Designing a nanobody against a Lamprocystis UPF0149 family protein

Target sequence: MHPHQSGDQNWNQIGQLLEISALSPTPSEAQGILCGLICGGEPHPERVWLNQLLQTPQADPDQTPVLDVAQGSGLIDPRFAAARDGLHALAQRTLDEIQGPDIGFTLLLPADDRPLVERATALYDWIRGFLFALGVLGVSAPDLSAQGREVLSDFATLTRMDLDALSEGEEDEAALAELIEFVWVAAMLIHDERGLPRQEAR

Starting nanobody: QVQLVESGGGLVQAGGSLRLSCAASGSIADALQVGWYRQAPGKQRELVAAIIGDGSPKYADSVKGRFTLSRDNAKNTVYLQMNSLKPEDTAVYYCNVRRSIGYWGQGTQVTVSS

Co-folded model of the target and the binder:
Amino acid sequence: MHPHQSGDQNWNQIGQLLEISALSPTPSEAQGILCGLICGGEPHPERVWLNQLLQTPQADPDQTPVLDVAQGSGLIDPRFAAARDGLHALAQRTLDEIQGPDIGFTLLLPADDRPLVERATALYDWIRGFLFALGVLGVSAPDLSAQGREVLSDFATLTRMDLDALSEGEEDEAALAELIEFVWVAAMLIHDERGLPRQEAR
Amino acid sequence: QVQLVESGGGLVQAGGSLRLSCAASGSIADALQVGWYRQAPGKQRELVAAIIGDGSPKYADSVKGRFTLSRDNAKNTVYLQMNSLKPEDTAVYYCNVRRSIGYWGQGTQVTVSS
């Protein structure tokens, strides 16, 4: 597990970086998409992810190429350079945790002192992003083991649950903690079935 | 529905070894995760070692190289071999078997004296 300092700034900082994205995803949804690309076996998960998040809508082919921004051309708009750099750091940490020898990875969620409903909503955002990415990759039930199919079914069920029924009691706090554990473990199972072997970063 | 019973904890001198066992009342072969957590006084419970699906064991950085997680599916038992123990390893150790819901044992105390 990496030091806590990144956690103190990650949610709000990533949210600010994502304001430039035409998709306007929440931080949890953005990391969920990245994790789905990684776990689903995308050969270039960070590149695909950054292109989806930082691609400006283009109706005119004469406009400045978005691919230059994605490939490090921060000279066009400093906000795109800052977003690319900050999102790159998140992507590399996430990739290292999922593909590395250490156990577990950290879901990008609001801080533990935030309201239960806010944190549960963020978990659903994460799951939605994960499922979206698997869909883009064409990963579906026939491609998975029985356990993997059960994971997909459980994720879909979780995104449909009524959050208005949650309360700020110890039982619902413990239930959310168990769901968070289930989600990252389940994502790691999908990675074991569909992910690519660890690749050395340069 | 699955009951877990830990054993093998105790008091040991630094540098010593212990082997924890966790007997499950039902099959662990198809669990999403089998593993061990620990909780030291005043600290949050942390994951120590786990097997996800049918993958290789993975370990927390603080125990890597010293602890070995294994399981015997025929006996529905999970083991944690702990070598080169340090005072920092002092904690209650909890067995965990996760399907959709995580099943937990009552915990076994491990105390490492300097």

The site combines a helical surface on the target, including Q147, D154 and the stretch from E178 to D192, with its G100–I103 loop. The nanobody is numbered sequentially. Every structure and shift in binding here is computed, and none is confirmed by measurement. Each step alters the best design so far; changed residues are always the nanobody's, and the residues they touch are the target's.

Step 1. D30 in CDR1 hydrogen-bonds through its backbone to Q147, and S100 in CDR3 hydrogen-bonds to D154. How does D30Y+S100Y affect the thermodynamic favourability of binding?

Prediction: It falls sharply, and no reliable binding pose emerges. Either new ring could be responsible. The starting design stays.

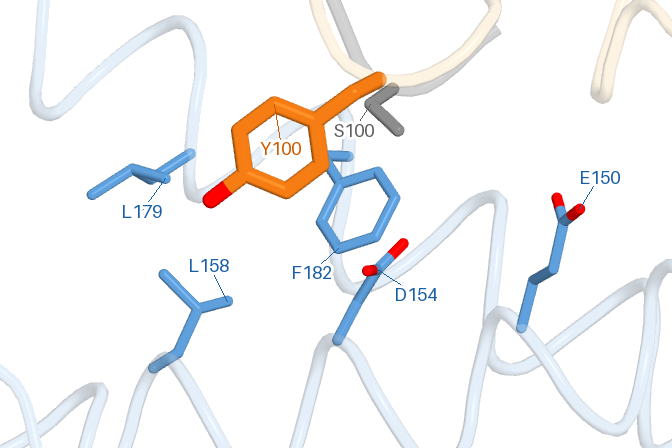
S100Y near target D154, L158 and F182, with the old side chain gray, the new one orange and target residues blue. These views use one predicted model apiece and draw its polar contacts as dashes; the text counts only contacts that most of the models share.

Step 2. S56 in CDR2 has no lasting contact with the target. By your best estimate, does S56K strengthen, weaken or preserve binding?

Prediction: It roughly preserves it. Lysine finds no steady partner either, and is not kept.

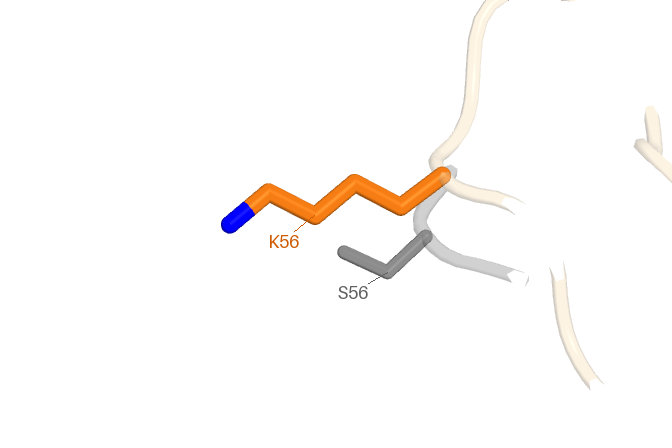
S56K, with no target residue close enough to draw.

Step 3. A50 in CDR2 rests against I103, while G102 in CDR3 grazes E178. Which way does binding move with A50G+G102R?

Prediction: It stays about flat. The arginine forms salt bridges with E178 and E181, but G50 scarcely reaches I103 and nanobody S100 loses its bond to D154. Gains and losses may cancel; neither change is kept.

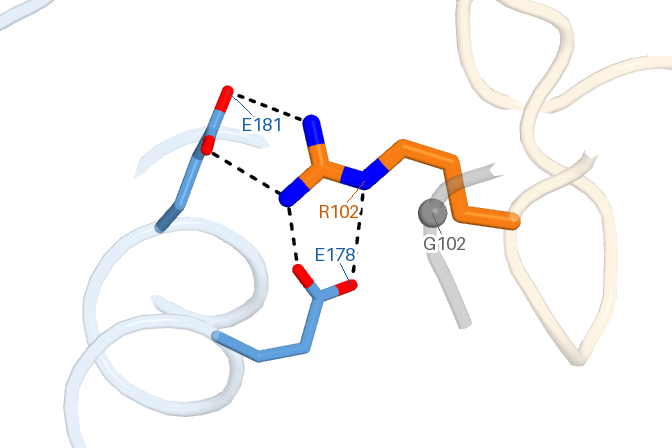
G102R beside target E178 and E181.

Step 4. L32 packs against F182 and L189, and G53 brushes Q147 and L189. R98 forms a salt bridge with E178 and lies against E181 and V185. In which direction does L32W+G53T+R98N shift affinity?

Prediction: Steeply downward, with no dependable pose. Tryptophan and threonine may crowd the helices, and asparagine cannot supply the salt bridge. All three are discarded.

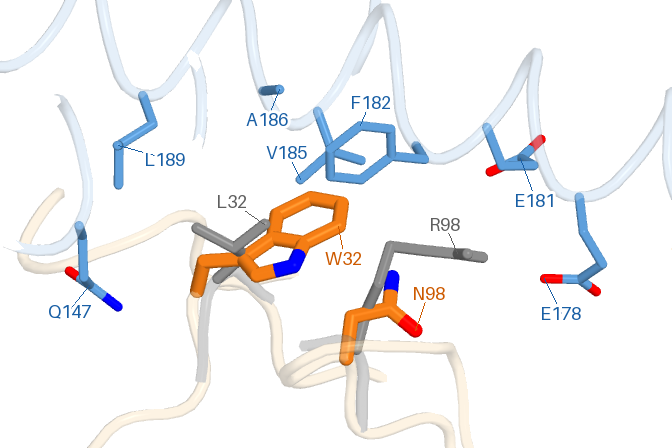
L32W and R98N overlaid on the earlier pose, near target E178, F182 and L189.

Step 5. A31 bonds through its backbone to Q147, A50 meets I103, and Y59 skims the P101–I103 stretch. Would A31Q+A50F+Y59M be preferred over the best design so far?

Prediction: No, it binds less well, and its placement is uncertain. Phenylalanine may be too large beside I103, though it is not tested alone.

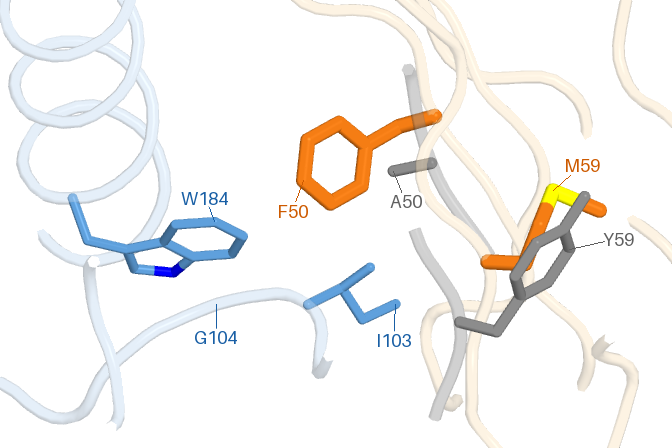
A50F and Y59M near target I103 and W184.

Step 6. K58 in CDR2 packs against I103, Y59 skims the same loop, and S100 bonds to D154. Does K58R+Y59T+S100Y damage binding?

Prediction: It doesn't; binding improves, and all three are kept. R58 hydrogen-bonds to the backbone of target G100, P101 and Q199, and lies against I103, A201 and the like-charged R198. Y100 packs against D154 and F182, while T59 only grazes I103. Arginine's extra donors and tyrosine's broad ring plausibly both help. That S100Y is tolerated here casts suspicion on D30Y in step 1.

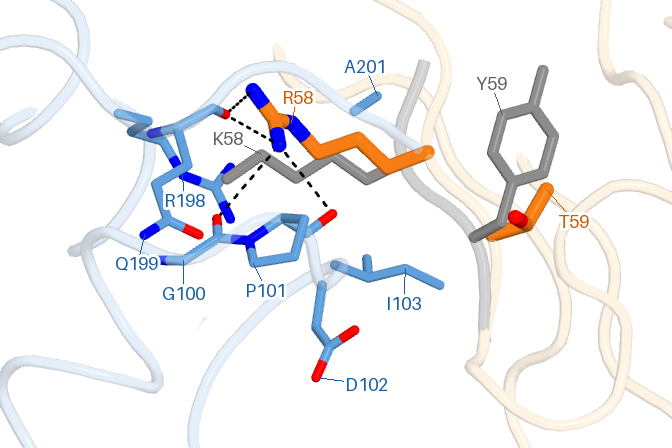
K58R and Y59T beside target G100, P101, I103 and R198.

Step 7. R58 holds those backbone bonds, and T59 lightly touches I103. What does R58F+T59A do to the favourability of binding?

Prediction: It drops greatly, leaving no trustworthy pose. Phenylalanine cannot donate arginine's hydrogen bonds, the likelier cause. Both changes are dropped.

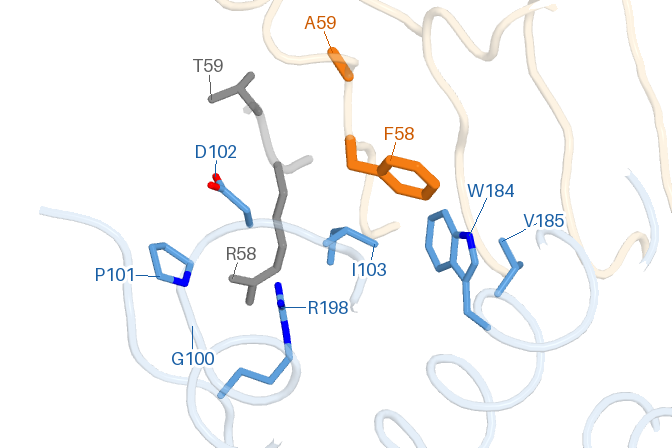
R58F and T59A near target G100, P101 and I103.

Step 8. A31 now just reaches Q147, L32 packs against Q147 and F182, and I52 against M188 and L189. Would you expect A31N+L32V+I52M to strengthen, weaken or preserve binding?

Prediction: It weakens it severely, with no convincing pose, and is rejected. Reshaping two hydrophobic contacts together may spoil their fit.

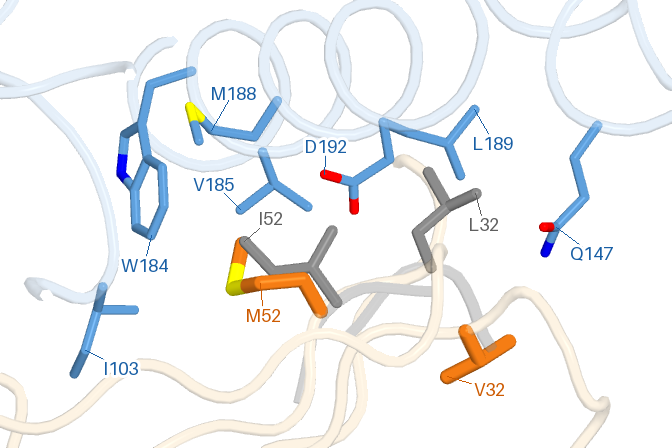
I52M and L32V overlaid on the earlier pose, near target V185, M188 and L189.

Step 9. L32 still meets Q147 and F182, and G55 in CDR2 has no steady partner. Which way does binding move with L32I+G55S?

Prediction: Upward, and both are carried forward. I32 sits against F182, V185 and L189, whereas S55 merely brushes D192. Isoleucine's branching seems to suit this hydrophobic patch, although the two changes are not separated.

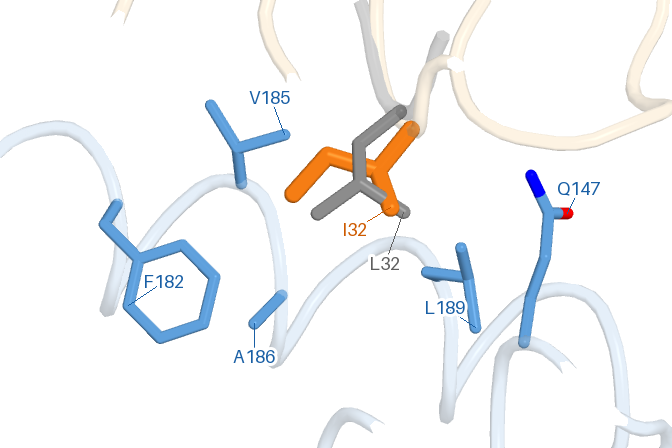
L32I against target F182, V185 and L189.

Step 10. R58 bonds to the backbone of target G100, P101 and Q199 and packs against I103 and R198. Where does R58L take affinity?

Prediction: Far downward, so arginine stays. Leucine still meets I103 and R198 but makes none of the hydrogen bonds. This single change suggests that packing alone is insufficient here.

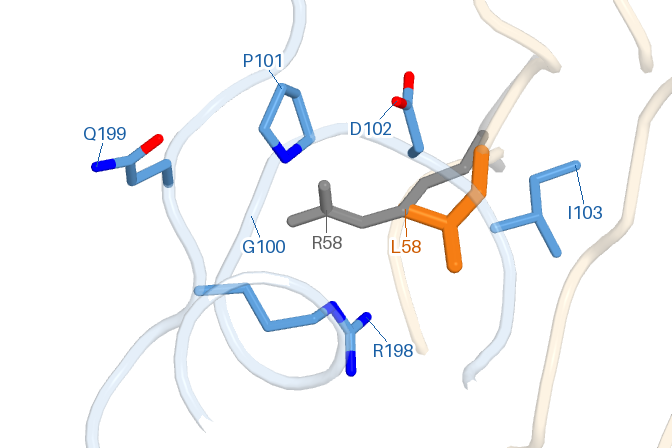
R58L near target G100, P101, I103 and R198.

Step 11. Q33 in CDR1 lies against V185. Would Q33M be preferred over the best design so far?

Prediction: Yes, it binds better and is adopted. The partner remains V185, so the gain probably comes from replacing a polar amide with a flexible, nonpolar side chain against valine.

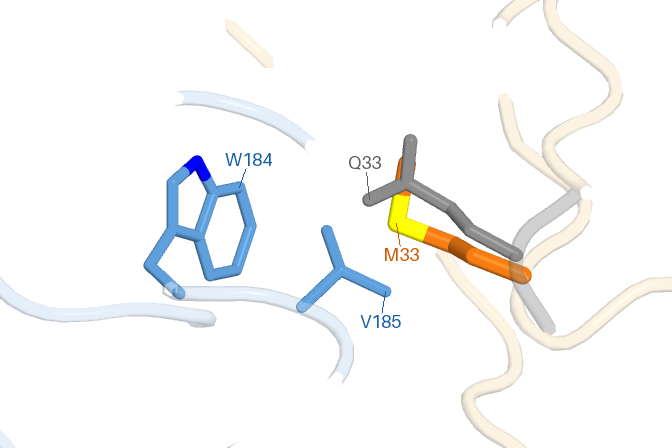
Q33M beside target W184 and V185.

Step 12. D54 in CDR2 sits at the edge of contact with D192, another acid. Does D54G damage binding?

Prediction: It doesn't; binding is about the same. Glycine removes the charge and bonds to D192 through its backbone, but with no clear benefit, so D54 remains.

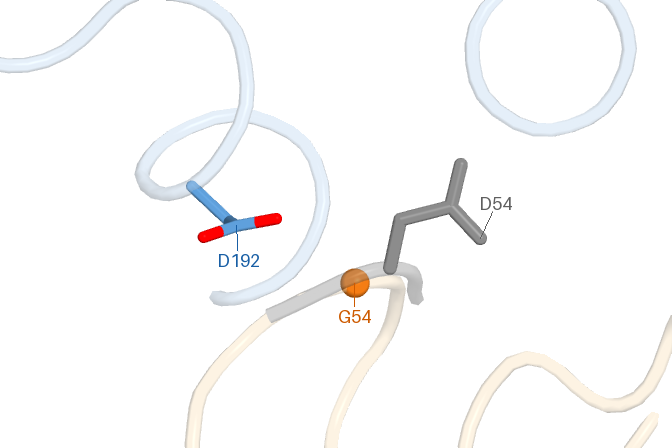
D54G beside target D192.

Step 13. Three CDR2 residues make glancing contacts: A50 with I103, G53 with Q147 and L189, and S55 with D192. How does A50P+G53L+S55K affect the favourability of binding?

Prediction: It falls a long way, and no pose is credible. Proline may distort the strand, or leucine may lack room. None is kept.

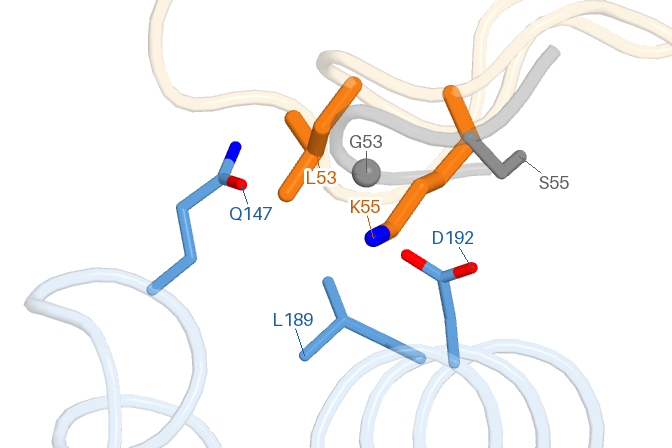
G53L and S55K overlaid on the earlier pose, near target Q147, L189 and D192.

Step 14. R58 now bonds to the backbone of target G100 and packs against I103; nanobody G102 bonds through its own backbone to E178. Would you expect R58L+G102N to strengthen, weaken or preserve binding?

Prediction: It weakens it greatly, and is set aside. N102 hydrogen-bonds to E178, but L58 again only packs, and nanobody Y100 loses F182. Given step 10, losing arginine could explain the drop.

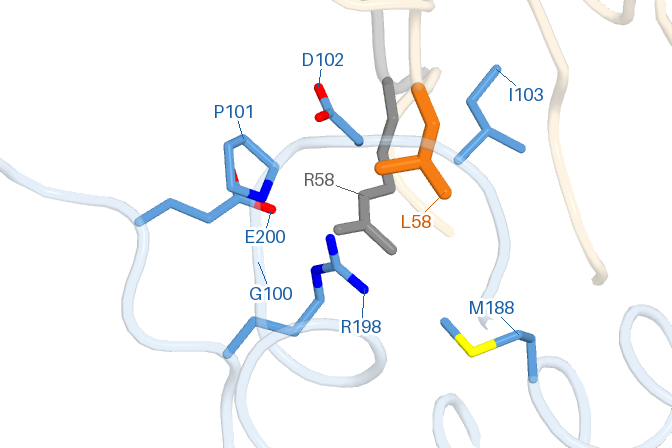
R58L near target G100, I103 and R198.

Step 15. A50 grazes I103, R58 bonds to target G100, and nanobody G102 bonds to E178. Which way does binding move with A50E+R58L+G102T?

Prediction: Sharply downward, without a reliable pose, so nothing is kept. Besides losing arginine, this variant puts a charge near hydrophobic I103, which may add to the cost.

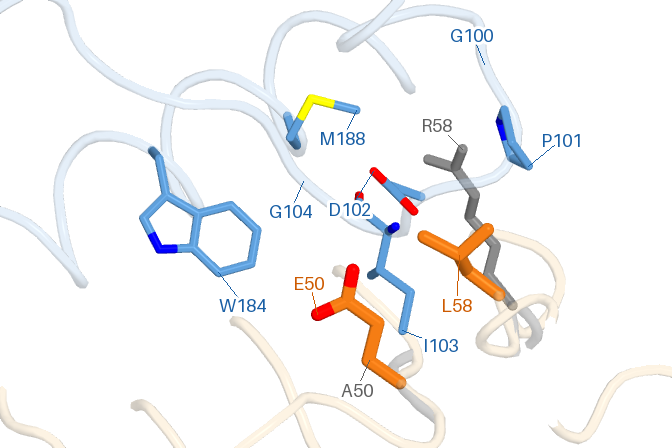
R58L and A50E overlaid on the earlier pose, near target G100, I103 and W184.

Step 16. I32 packs against F182, V185, A186 and L189; S55 brushes D192, and T59 brushes I103. In which direction does I32T+S55G+T59N shift affinity?

Prediction: Strongly downward, and the variant is discarded. T32 retains only L189, while G55 and N59 remain marginal. Smaller, polar threonine probably leaves the hydrophobic patch poorly covered.

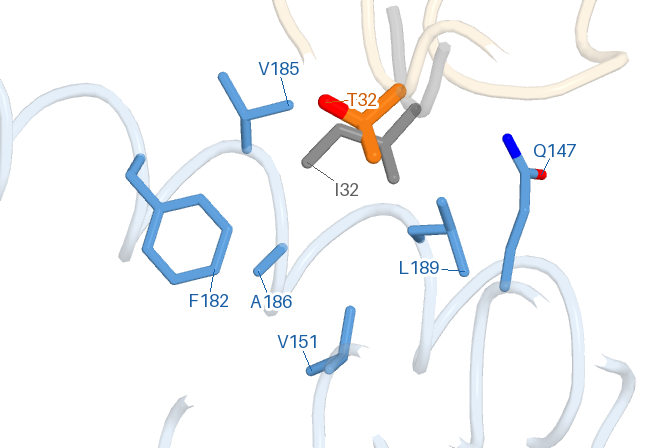
I32T near target F182, V185, A186 and L189.

Step 17. G53 skims Q147 and L189, and S55 skims D192. Would G53S+S55L be preferred over the best design so far?

Prediction: No, it binds far less well. S53 packs against L189 and L55 against D192, but nanobody A31 loses its backbone bond to Q147. The added bulk may displace CDR1, and leucine is a poor companion for an acid.

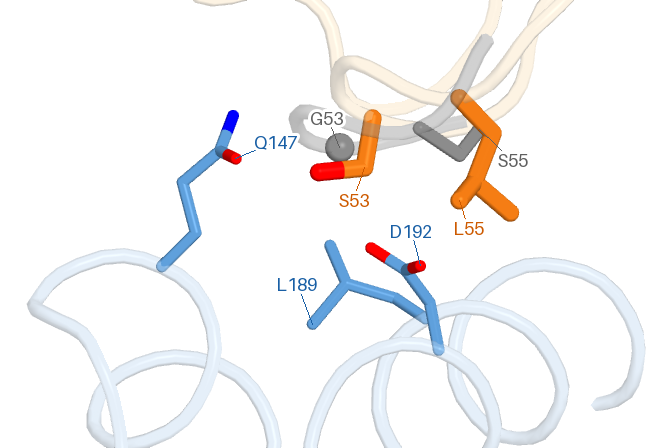
G53S and S55L near target Q147, L189 and D192.

The best design overall comes from step 11 and carries L32I+Q33M+G55S+K58R+Y59T+S100Y. It has a confidently modelled interface and is predicted to bind far better than the start.

Final nanobody: QVQLVESGGGLVQAGGSLRLSCAASGSIADAIMVGWYRQAPGKQRELVAAIIGDSSPRTADSVKGRFTLSRDNAKNTVYLQMNSLKPEDTAVYYCNVRRYIGYWGQGTQVTVSS

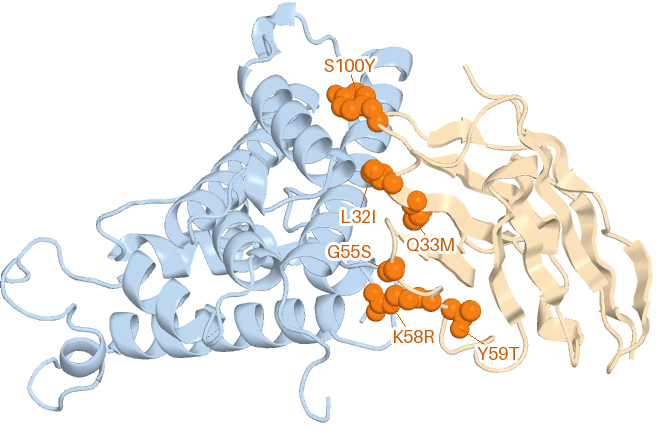
The final complex, with the target pale blue, the nanobody pale orange and side chains that differ from the start as orange spheres.

The predictions favor nonpolar cover for the target's helical face: isoleucine at nanobody position 32 against F182, V185, A186 and L189, methionine at 33 against V185, and I52 and framework L47 around W184. Nanobody Y100 adds a ring over D154, L158 and F182. Polar anchors surround this core. Nanobody R58 bonds to the target's loop backbone, R98 and the backbone of G102 engage E178, and the backbone at 30 and 31 holds Q147.

The clearest thing to avoid is a nonpolar replacement for R58. The predictions also favor keeping nanobody positions 50 and 53 small and avoiding polar or very bulky residues at 32, though that evidence comes from combined changes. Adding positive charge at nanobody 56 or 102, or removing the acid at 54, brings no clear predicted gain in the variants tried.